The target is an HNH endonuclease from Pseudobutyrivibrio: MSKSIMHQKDGTCYLCMMLKGDYDDHKITEEHHAVFGIANRNLAEHYGLKVYLCPEHHRTGKEAVHRNYKITKYLQEKAQVVFESKYPNESFREIFGKNFKLEDKPPEKKEIPKEPGFRFLEEE

The starting binder is this nanobody, numbered sequentially along its chain: QVQLQESGGGLVQPGGSLRLSCAASGTLLIDNAFGWYRQAPGKERELVASINFGGRTKYAESVEGRFTISRDNVKNTLYLQMNSLKPEDTAMYYCRDFPFSSWGQGTQVTVSS

The predicted pose of the binder on its target:
């Protein structure tokens, strides 16, 4: 079981801190893998992309990660940011198959010939 | 890892202003929670300002209206603008990266006649 690179397991709830400014460190918490998708759970565990959440923010509250897509999106974006800082020689997009950062706009637009009308250009 | 370095402290007269800086590396300031704490001699550290998800800010009652937390994504630097300083603001000021409980080394602010 890997150590988290996003959040120390110290009795704090990640979302209590981020959303409420509640920095109490005596909470009962559950582990949450921050990258969406069953296929990505093992990868998130391997790379330590996990946080610790109180039951309200994990499951039952209005801002719980399992009940609020904005919160899910925030944690996935944060997971990518932390991953790229910690593992600069690896590609988050290649490993997890998605890009959650807003700044990763269309990387380029090397004007590929329009797909149907330029097949003859591929003979090269 | 996350590394934090505070600067900008100094000696200032009551009513004066200072701007503290916290240079961060190993993390991006956007979409993260950061805070400024202070510790006066013989007292526990107290949270004076925080900035959280989406850029929302919170302030201790004792500094509200006088202190402003902000960030500069280009320089990856957190700021605390301190106006109308009072002697009771004298303390060592620290920035902190939530959720790692990472701290800088601190910068001293002394408000004295």

All structures and binding effects here come from computation, and none has been measured.

## Candidate 1: Lys58

Arginine in place of Lys58, in the binder's CDR2, has a neutral influence on predicted binding. The swap keeps a long, positively charged side chain, but neither version settles into a reliable position on the target, so there are no contacts to compare. The starting design remains the parent, meaning the best design so far and the basis for the next candidate.

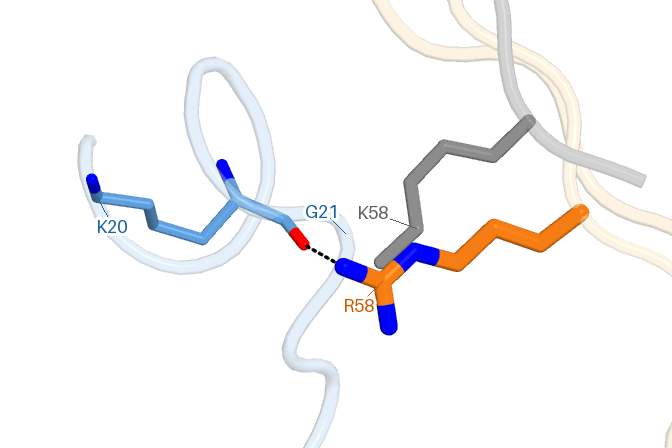
Arginine in place of Lys58, with the old side chain in gray, the new one in orange, and target Lys20 and Gly21 in blue. Each close-up shows one of several predicted models, with close polar atoms joined by dashes; the description keeps to bonds found in a majority of the models.

## Candidate 2: Phe98

For predicted binding, isoleucine in place of Phe98 in CDR3 is neutral. An aromatic ring gives way to a smaller, branched hydrophobe. With both binding modes uncertain, the tie says little about what this position prefers, and the parent stays.

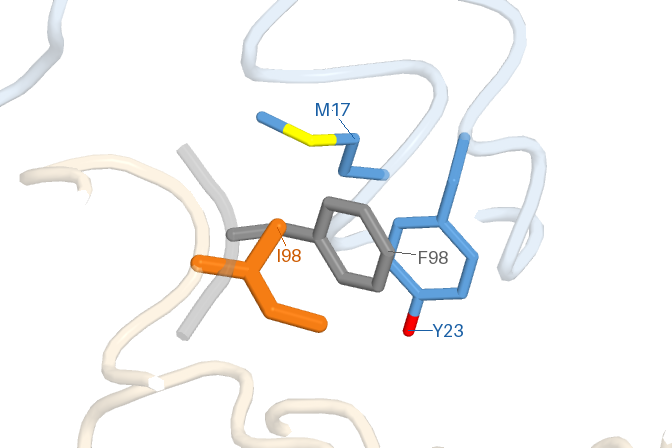
Isoleucine in place of Phe98, with target Met17 and Tyr23.

## Candidate 3: Gly26, Leu28 and Phe98

With aspartate in place of Gly26 and valine in place of Leu28 in CDR1, plus proline in place of Phe98 in CDR3, interaction with the target is expected to be disfavored. Removing a glycine and adding a proline both restrict the backbone, which might exclude useful loop shapes. No dependable structure is available to check that.

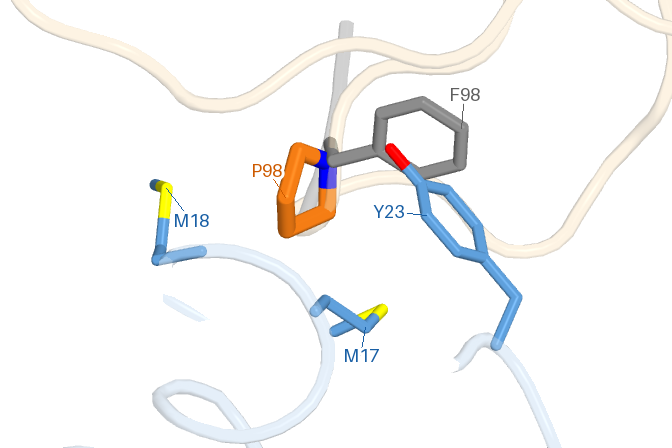
Proline in place of Phe98, with target Met17, Met18 and Tyr23.

## Candidate 4: Asp31, Ser50 and Ser101

Putting leucine in place of Asp31 (CDR1), tyrosine in place of Ser50 (CDR2) and histidine in place of Ser101 (CDR3) disfavors predicted binding. Each loop trades a small polar residue for something bulkier. Crowding is possible, but the binder's placement is unresolved and no single swap can be blamed.

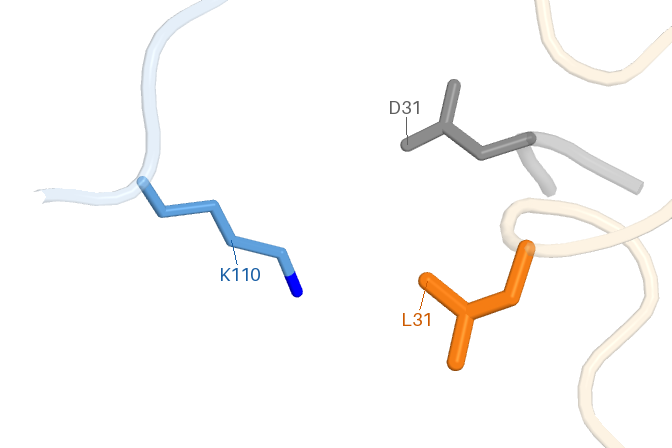
Leucine in place of Asp31, with target Lys110 and the parent overlaid on the new pose.

## Candidate 5: Ala33, Asn52 and Phe100

For computed binding, the combination of valine in place of Ala33 (CDR1), phenylalanine in place of Asn52 (CDR2) and valine in place of Phe100 (CDR3) is detrimental. It removes an amide capable of hydrogen bonding and redistributes hydrophobic bulk among the loops. The modelled complex is too uncertain to show which change matters.

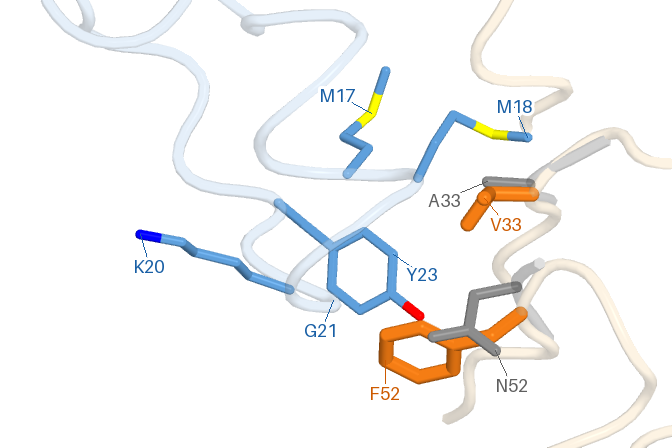
Phenylalanine in place of Asn52 and valine in place of Ala33, with target Met17, Met18, Lys20, Gly21 and Tyr23, and the parent overlaid on the new pose.

## Candidate 6: Asn52

With aspartate in place of Asn52 in CDR2, the interaction is predicted to be essentially unaffected. Aspartate has nearly the same shape, but it is charged and lacks the amide's hydrogen bond donor. Neither design docks convincingly, so this tolerance may not extend to a well-formed interface. The parent keeps asparagine.

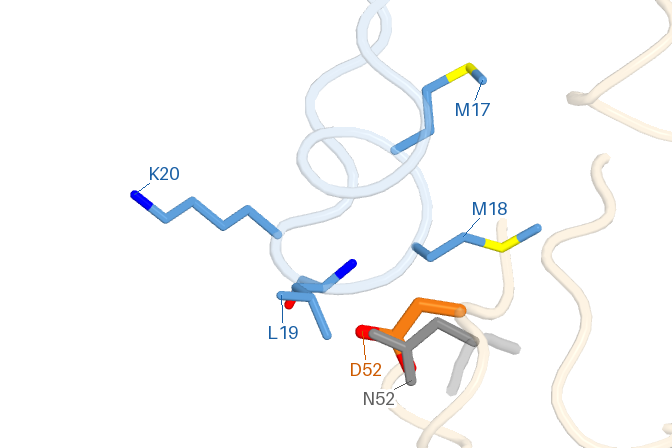
Aspartate in place of Asn52, with target Met17, Met18, Leu19 and Lys20.

## Candidate 7: Thr27, Asn32 and Pro99

Phenylalanine in place of Thr27 and arginine in place of Asn32 in CDR1, together with isoleucine in place of Pro99 in CDR3, disfavor modelled binding. CDR1 gains bulk and a positive charge while CDR3 loses a backbone constraint. There are no trustworthy contacts to separate these effects.

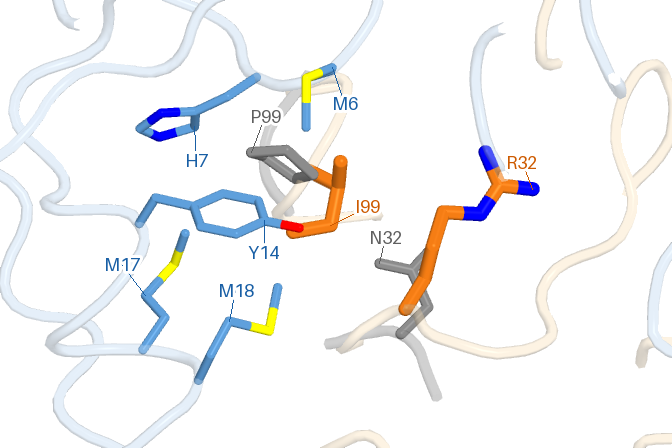
Isoleucine in place of Pro99 and arginine in place of Asn32, with target Met6, His7, Tyr14, Met17 and Met18, and the parent overlaid on the new pose.

## Candidate 8: Asn52, Phe98 and Pro99

For predicted binding, phenylalanine in place of Asn52 in CDR2, combined with leucine in place of Phe98 and glycine in place of Pro99 in CDR3, is detrimental. Going from proline to glycine could make the loop more costly to order on binding, though that is only a guess with three swaps and no settled geometry.

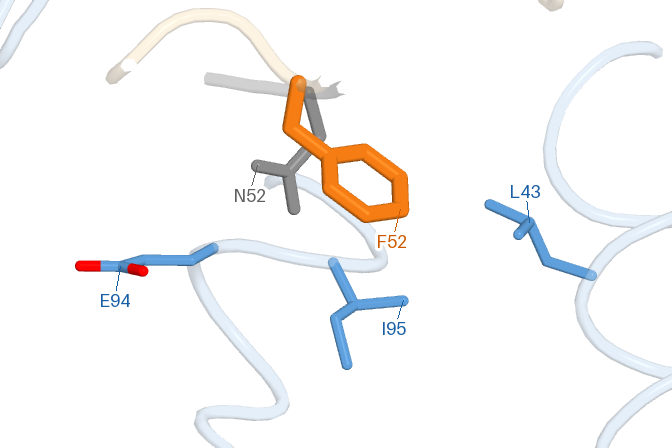
Phenylalanine in place of Asn52, with target Leu43, Glu94 and Ile95, and the parent overlaid on the new pose.

## Candidate 9: Phe53

With arginine in place of Phe53 in CDR2, the interaction is expected to be disfavored. A hydrophobic ring becomes a flexible, charged side chain that is expensive to bury. The position may suit that charge poorly, but neither complex is defined well enough to show why.

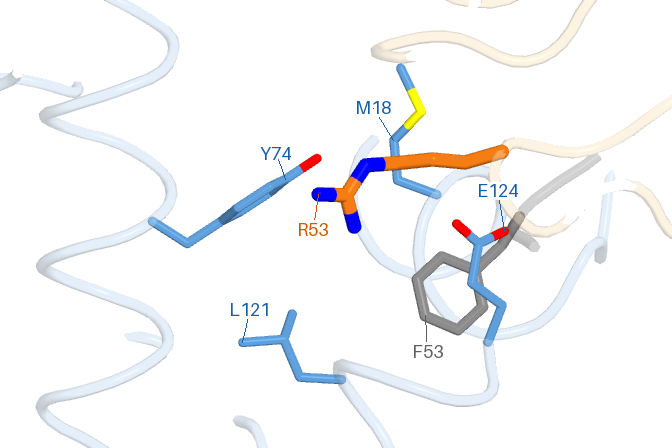
Arginine in place of Phe53, with target Met18, Tyr74, Leu121 and Glu124, and the parent overlaid on the new pose.

## Candidate 10: Ser101

Asparagine in place of Ser101, in the binder's CDR3, favors predicted binding. For the first time, the nanobody takes up a well-defined position on the target. Asn101 itself only grazes target Gln8 and Asp10. Its amide reaches farther than serine's hydroxyl and suits those polar neighbors, but such light contact hardly explains the gain, so an effect on loop shape is also possible. This candidate becomes the parent.

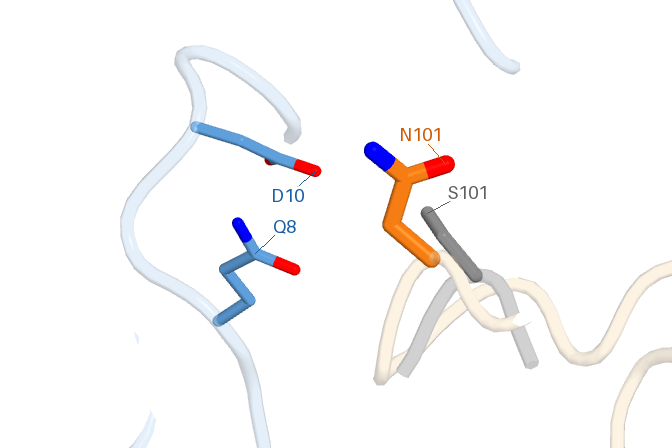
Asparagine in place of Ser101, with target Gln8 and Asp10.

## Candidate 11: Asn32

For modelled binding, arginine in place of Asn32 in CDR1 is detrimental. In the parent, Asn32 rests against target Met18. After the swap, the binder can no longer be placed reliably. A long, charged side chain plausibly fits less well than a compact, neutral one beside that hydrophobic methionine.

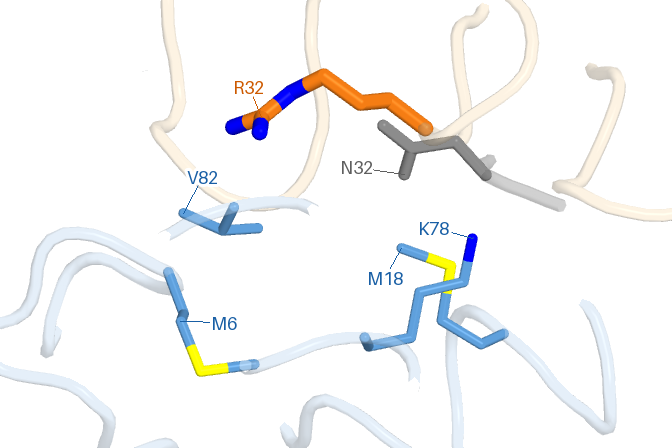
Arginine in place of Asn32, with target Met6, Met18, Lys78 and Val82.

## Candidate 12: Asn52, Pro99 and Phe100

With threonine in place of Asn52 in CDR2, and tyrosine in place of Pro99 and methionine in place of Phe100 in CDR3, the interaction is predicted to be disfavored.

All three parent residues are at the interface. Asn52 lies against target Met18 and hydrogen bonds to the backbone of Met18 and Leu19. Pro99 sits on target Tyr14 and shares a backbone hydrogen bond with target Gln8, while Phe100 covers target Ile5 and Met6. Changing them together leaves no clear binding mode, and the loss can't be assigned to one swap.

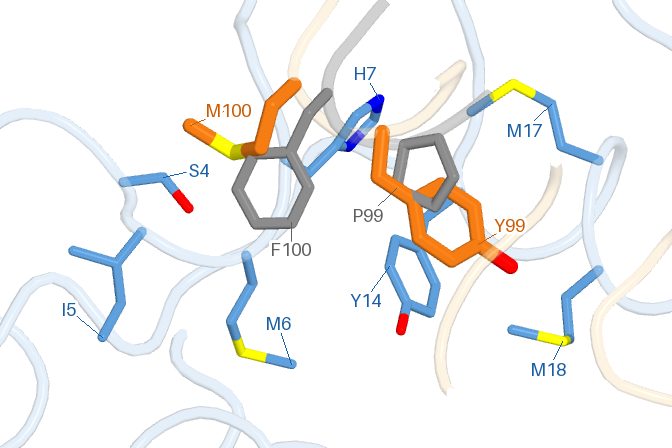
Tyrosine in place of Pro99 and methionine in place of Phe100, with target Ser4, Ile5, Met6, His7, Tyr14, Met17 and Met18.

## Candidate 13: Lys58, Phe98 and Pro99

Leucine in place of Lys58 in CDR2, with leucine in place of Phe98 and isoleucine in place of Pro99 in CDR3, strongly disfavors computed binding. The parent's Lys58 donates a hydrogen bond to the backbone of target Gly21, which a leucine side chain cannot do. Also replaced are the Phe98 ring against target Met17 and Tyr23, and the proline that engages target Gln8 and Tyr14. The docking becomes uncertain, perhaps because both loops are disturbed at once.

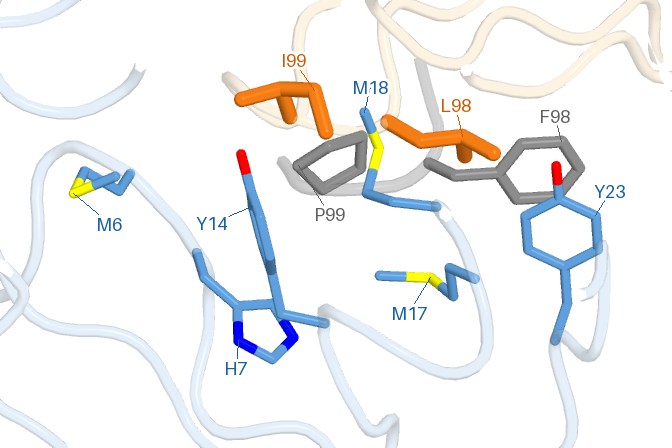
Isoleucine in place of Pro99 and leucine in place of Phe98, with target Met6, His7, Tyr14, Met17, Met18 and Tyr23.

## Candidate 14: Phe100

For predicted binding, leucine in place of Phe100 in CDR3 is highly beneficial. Phenylalanine contacts target Ile5 and Met6, whereas leucine keeps only Met6. Next door, however, binder Pro99 gains contact with target His7 and Met17.

The likely reading is that a smaller hydrophobe lets the loop seat more closely. That appears to outweigh the loss of a hydrogen bond from binder Asn52 to the backbone of target Leu19. This is the new parent, carrying Leu100 and Asn101.

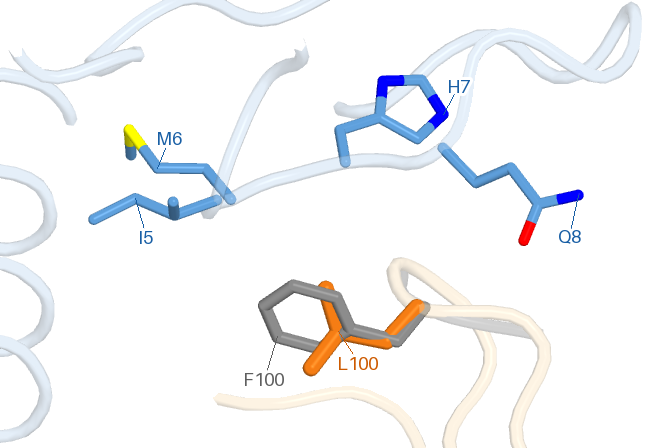
Leucine in place of Phe100, with target Ile5, Met6, His7 and Gln8.

## Candidate 15: Phe53, Phe98 and Pro99

With tyrosine in place of Phe53 in CDR2, and valine in place of Phe98 and glycine in place of Pro99 in CDR3, the interaction is expected to be strongly disfavored.

The binder shifts. Gly99 makes a backbone hydrogen bond to target Tyr14 but gives up proline's bond to Gln8 and its packing against His7, Tyr14 and Met17. Binder Asn52 loses its hold on target Met18, bonding to the Leu19 backbone instead, and binder Lys58 loses its bond to target Gly21.

Other contacts do form: Tyr53 reaches target Leu19, Val98 adds target Met18, and binder Leu100 meets target Val81 and Val82. They apparently cannot make up for the original arrangement, though the responsible swap isn't isolated.

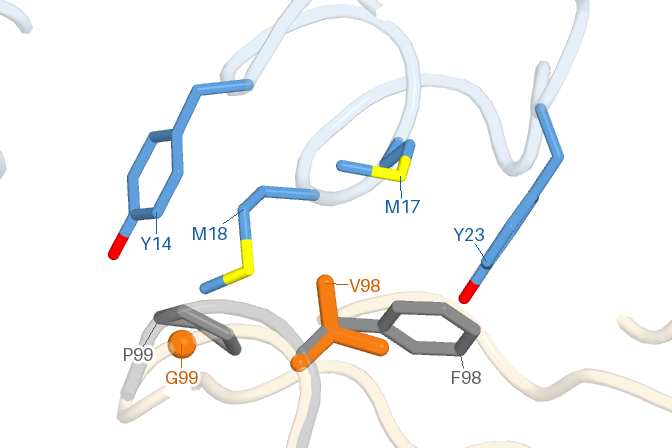
Glycine in place of Pro99 and valine in place of Phe98, with target Tyr14, Met17, Met18 and Tyr23, and the parent overlaid on the new pose.

## Candidate 16: Phe53, Gly54 and Arg56

Serine in place of Phe53, phenylalanine in place of Gly54 and isoleucine in place of Arg56, all in CDR2, together favor modelled binding.

Ser53 stays against target Met18, although the backbone hydrogen bond there is lost, and it hydrogen bonds to target Tyr74, where the old ring packed. Gly54 has no steady partner, but Phe54 lies against target Leu19, Tyr74 and Phe118, a hydrophobic patch well suited to an aromatic ring. Arg56 only brushes target Leu19, while Ile56 leans on target Lys20. Elsewhere, binder Asn52 gains contact with target Gly21, and binder Arg96 forms a salt bridge with target Asp10.

Moving the ring along by one position may use the patch better, but the credit belongs to the set. All three swaps enter the parent.

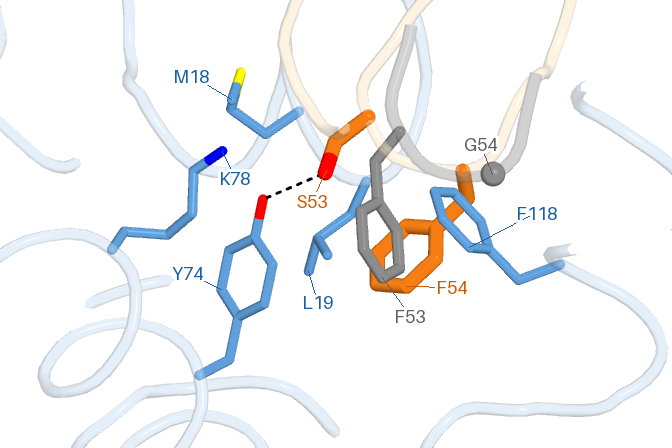
Serine in place of Phe53 and phenylalanine in place of Gly54, with target Met18, Leu19, Tyr74, Lys78 and Phe118, and the previous parent overlaid on the new pose.

## Candidate 17: Pro99

For computed binding, glutamate in place of Pro99 in CDR3 is severely detrimental. Proline nestles against target Tyr14 and Met17 while its backbone pairs with that of target Gln8. With glutamate, no credible binding mode remains. The swap probably both loosens the loop and brings a charge onto a largely nonpolar surface.

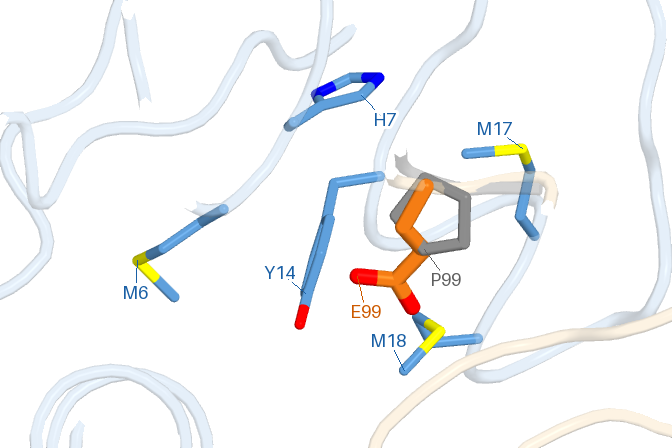
Glutamate in place of Pro99, with target Met6, His7, Tyr14, Met17 and Met18, and the candidate overlaid on the parent's pose.

## Candidate 18: Ala33

Threonine in place of Ala33, in the binder's CDR1, strongly disfavors predicted binding. Alanine makes only glancing contact with target Met18 and Tyr23. Threonine presses against Tyr23, and the binder moves. Binder Leu47 gains contact with that tyrosine and Ser50 hydrogen bonds to it, while binder Ser53 bonds to the backbone of target Met18.

Meanwhile, binder Asn52 loses its hydrogen bonds to the backbone of target Met17 and Met18, along with its packing against Met18. The branched side chain seems to push CDR2 out of register, so a lightly contacting residue need not have room to grow.

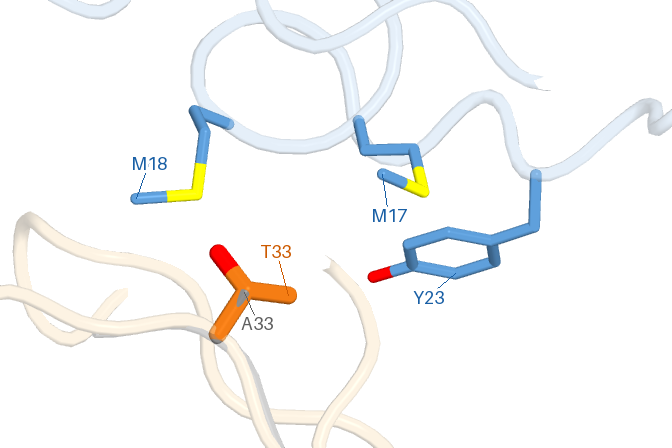
Threonine in place of Ala33, with target Met17, Met18 and Tyr23, and the parent overlaid on the new pose.

## Candidate 19: Ser50

With arginine in place of Ser50 in CDR2, the interaction is predicted to be strongly disfavored. Both residues contact target Tyr23, but the binder changes position, presumably to accommodate the much longer side chain. Binder Lys58 loses its hydrogen bonds to the backbone of target Lys20 and Gly21, and binder Asn52 loses contact with Gly21. In CDR1, Asp31 gains a salt bridge with target Lys78, and Asn32 and Ala33 settle against target Met18, which evidently does not compensate.

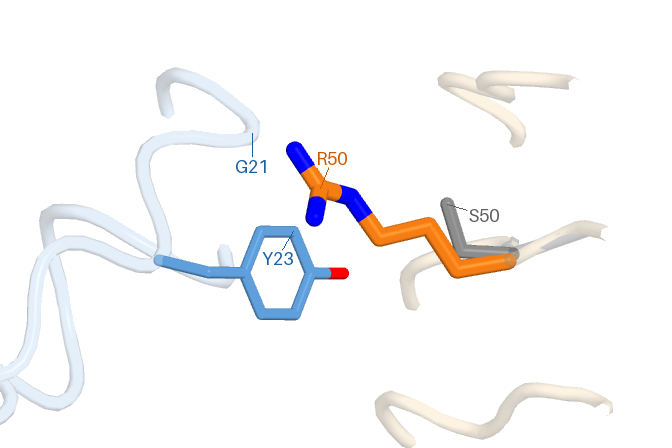
Arginine in place of Ser50, with target Gly21 and Tyr23, and the parent overlaid on the new pose.

## What this target wants

The best design overall is candidate 16, which is predicted to bind far better than the start. It carries Ser53, Phe54, Ile56, Leu100 and Asn101: QVQLQESGGGLVQPGGSLRLSCAASGTLLIDNAFGWYRQAPGKERELVASINSFGITKYAESVEGRFTISRDNVKNTLYLQMNSLKPEDTAMYYCRDFPLNSWGQGTQVTVSS

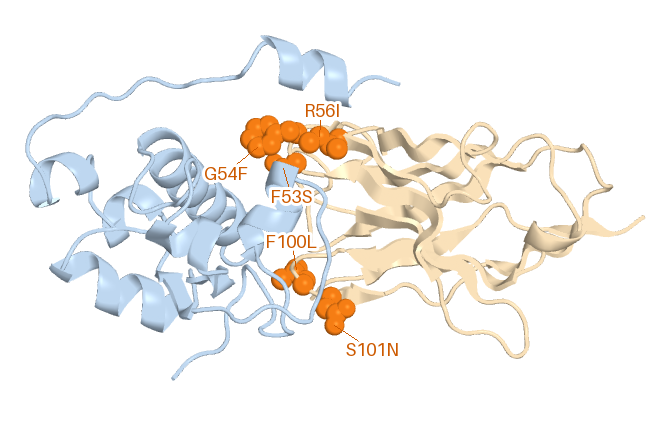
The whole final complex, with the target in pale blue, the binder in pale orange, and side chains that differ from the start as orange spheres.

The predictions favor a binder that uses CDR2 and CDR3 to grip the target helix spanning Tyr14 to Lys20 and the loops on either side. In CDR3, that means proline at 99, against target Tyr14 and Met17 and backbone-bonded to Gln8. Every candidate replacing it fares worse, although only glutamate is tested alone. At 100, leucine is much preferred to phenylalanine beside target Met6, and at 101 asparagine is preferred to serine beside target Gln8. Binder Phe98 supplies hydrophobic contact with target Met17 and Tyr23, and binder Arg96 pairs its charge with target Asp10.

In CDR2, the favored arrangement has hydrogen bond donors at 52 and 58, with asparagine reaching the target backbone at Met17 and Met18, and lysine reaching it at Lys20 and Gly21. The neutral swaps at 52, 58 and 98 all come from a parent with uncertain placement, so they are weak evidence of tolerance. Positions 53, 54 and 56 are favored as a group: a small hydroxyl for target Tyr74, an aromatic ring for target Leu19, Tyr74 and Phe118, and a branched hydrophobe beside target Lys20. CDR1 adds a hydrogen bond from the backbone of Asp31 to target Lys78.

The predictions argue against extra bulk at binder positions 33 and 50, arginine at 32 or 53, and glutamate at 99. They also disfavor designs that pick up new contacts while pulling binder Asn52 or Lys58 away from its backbone partners on the target.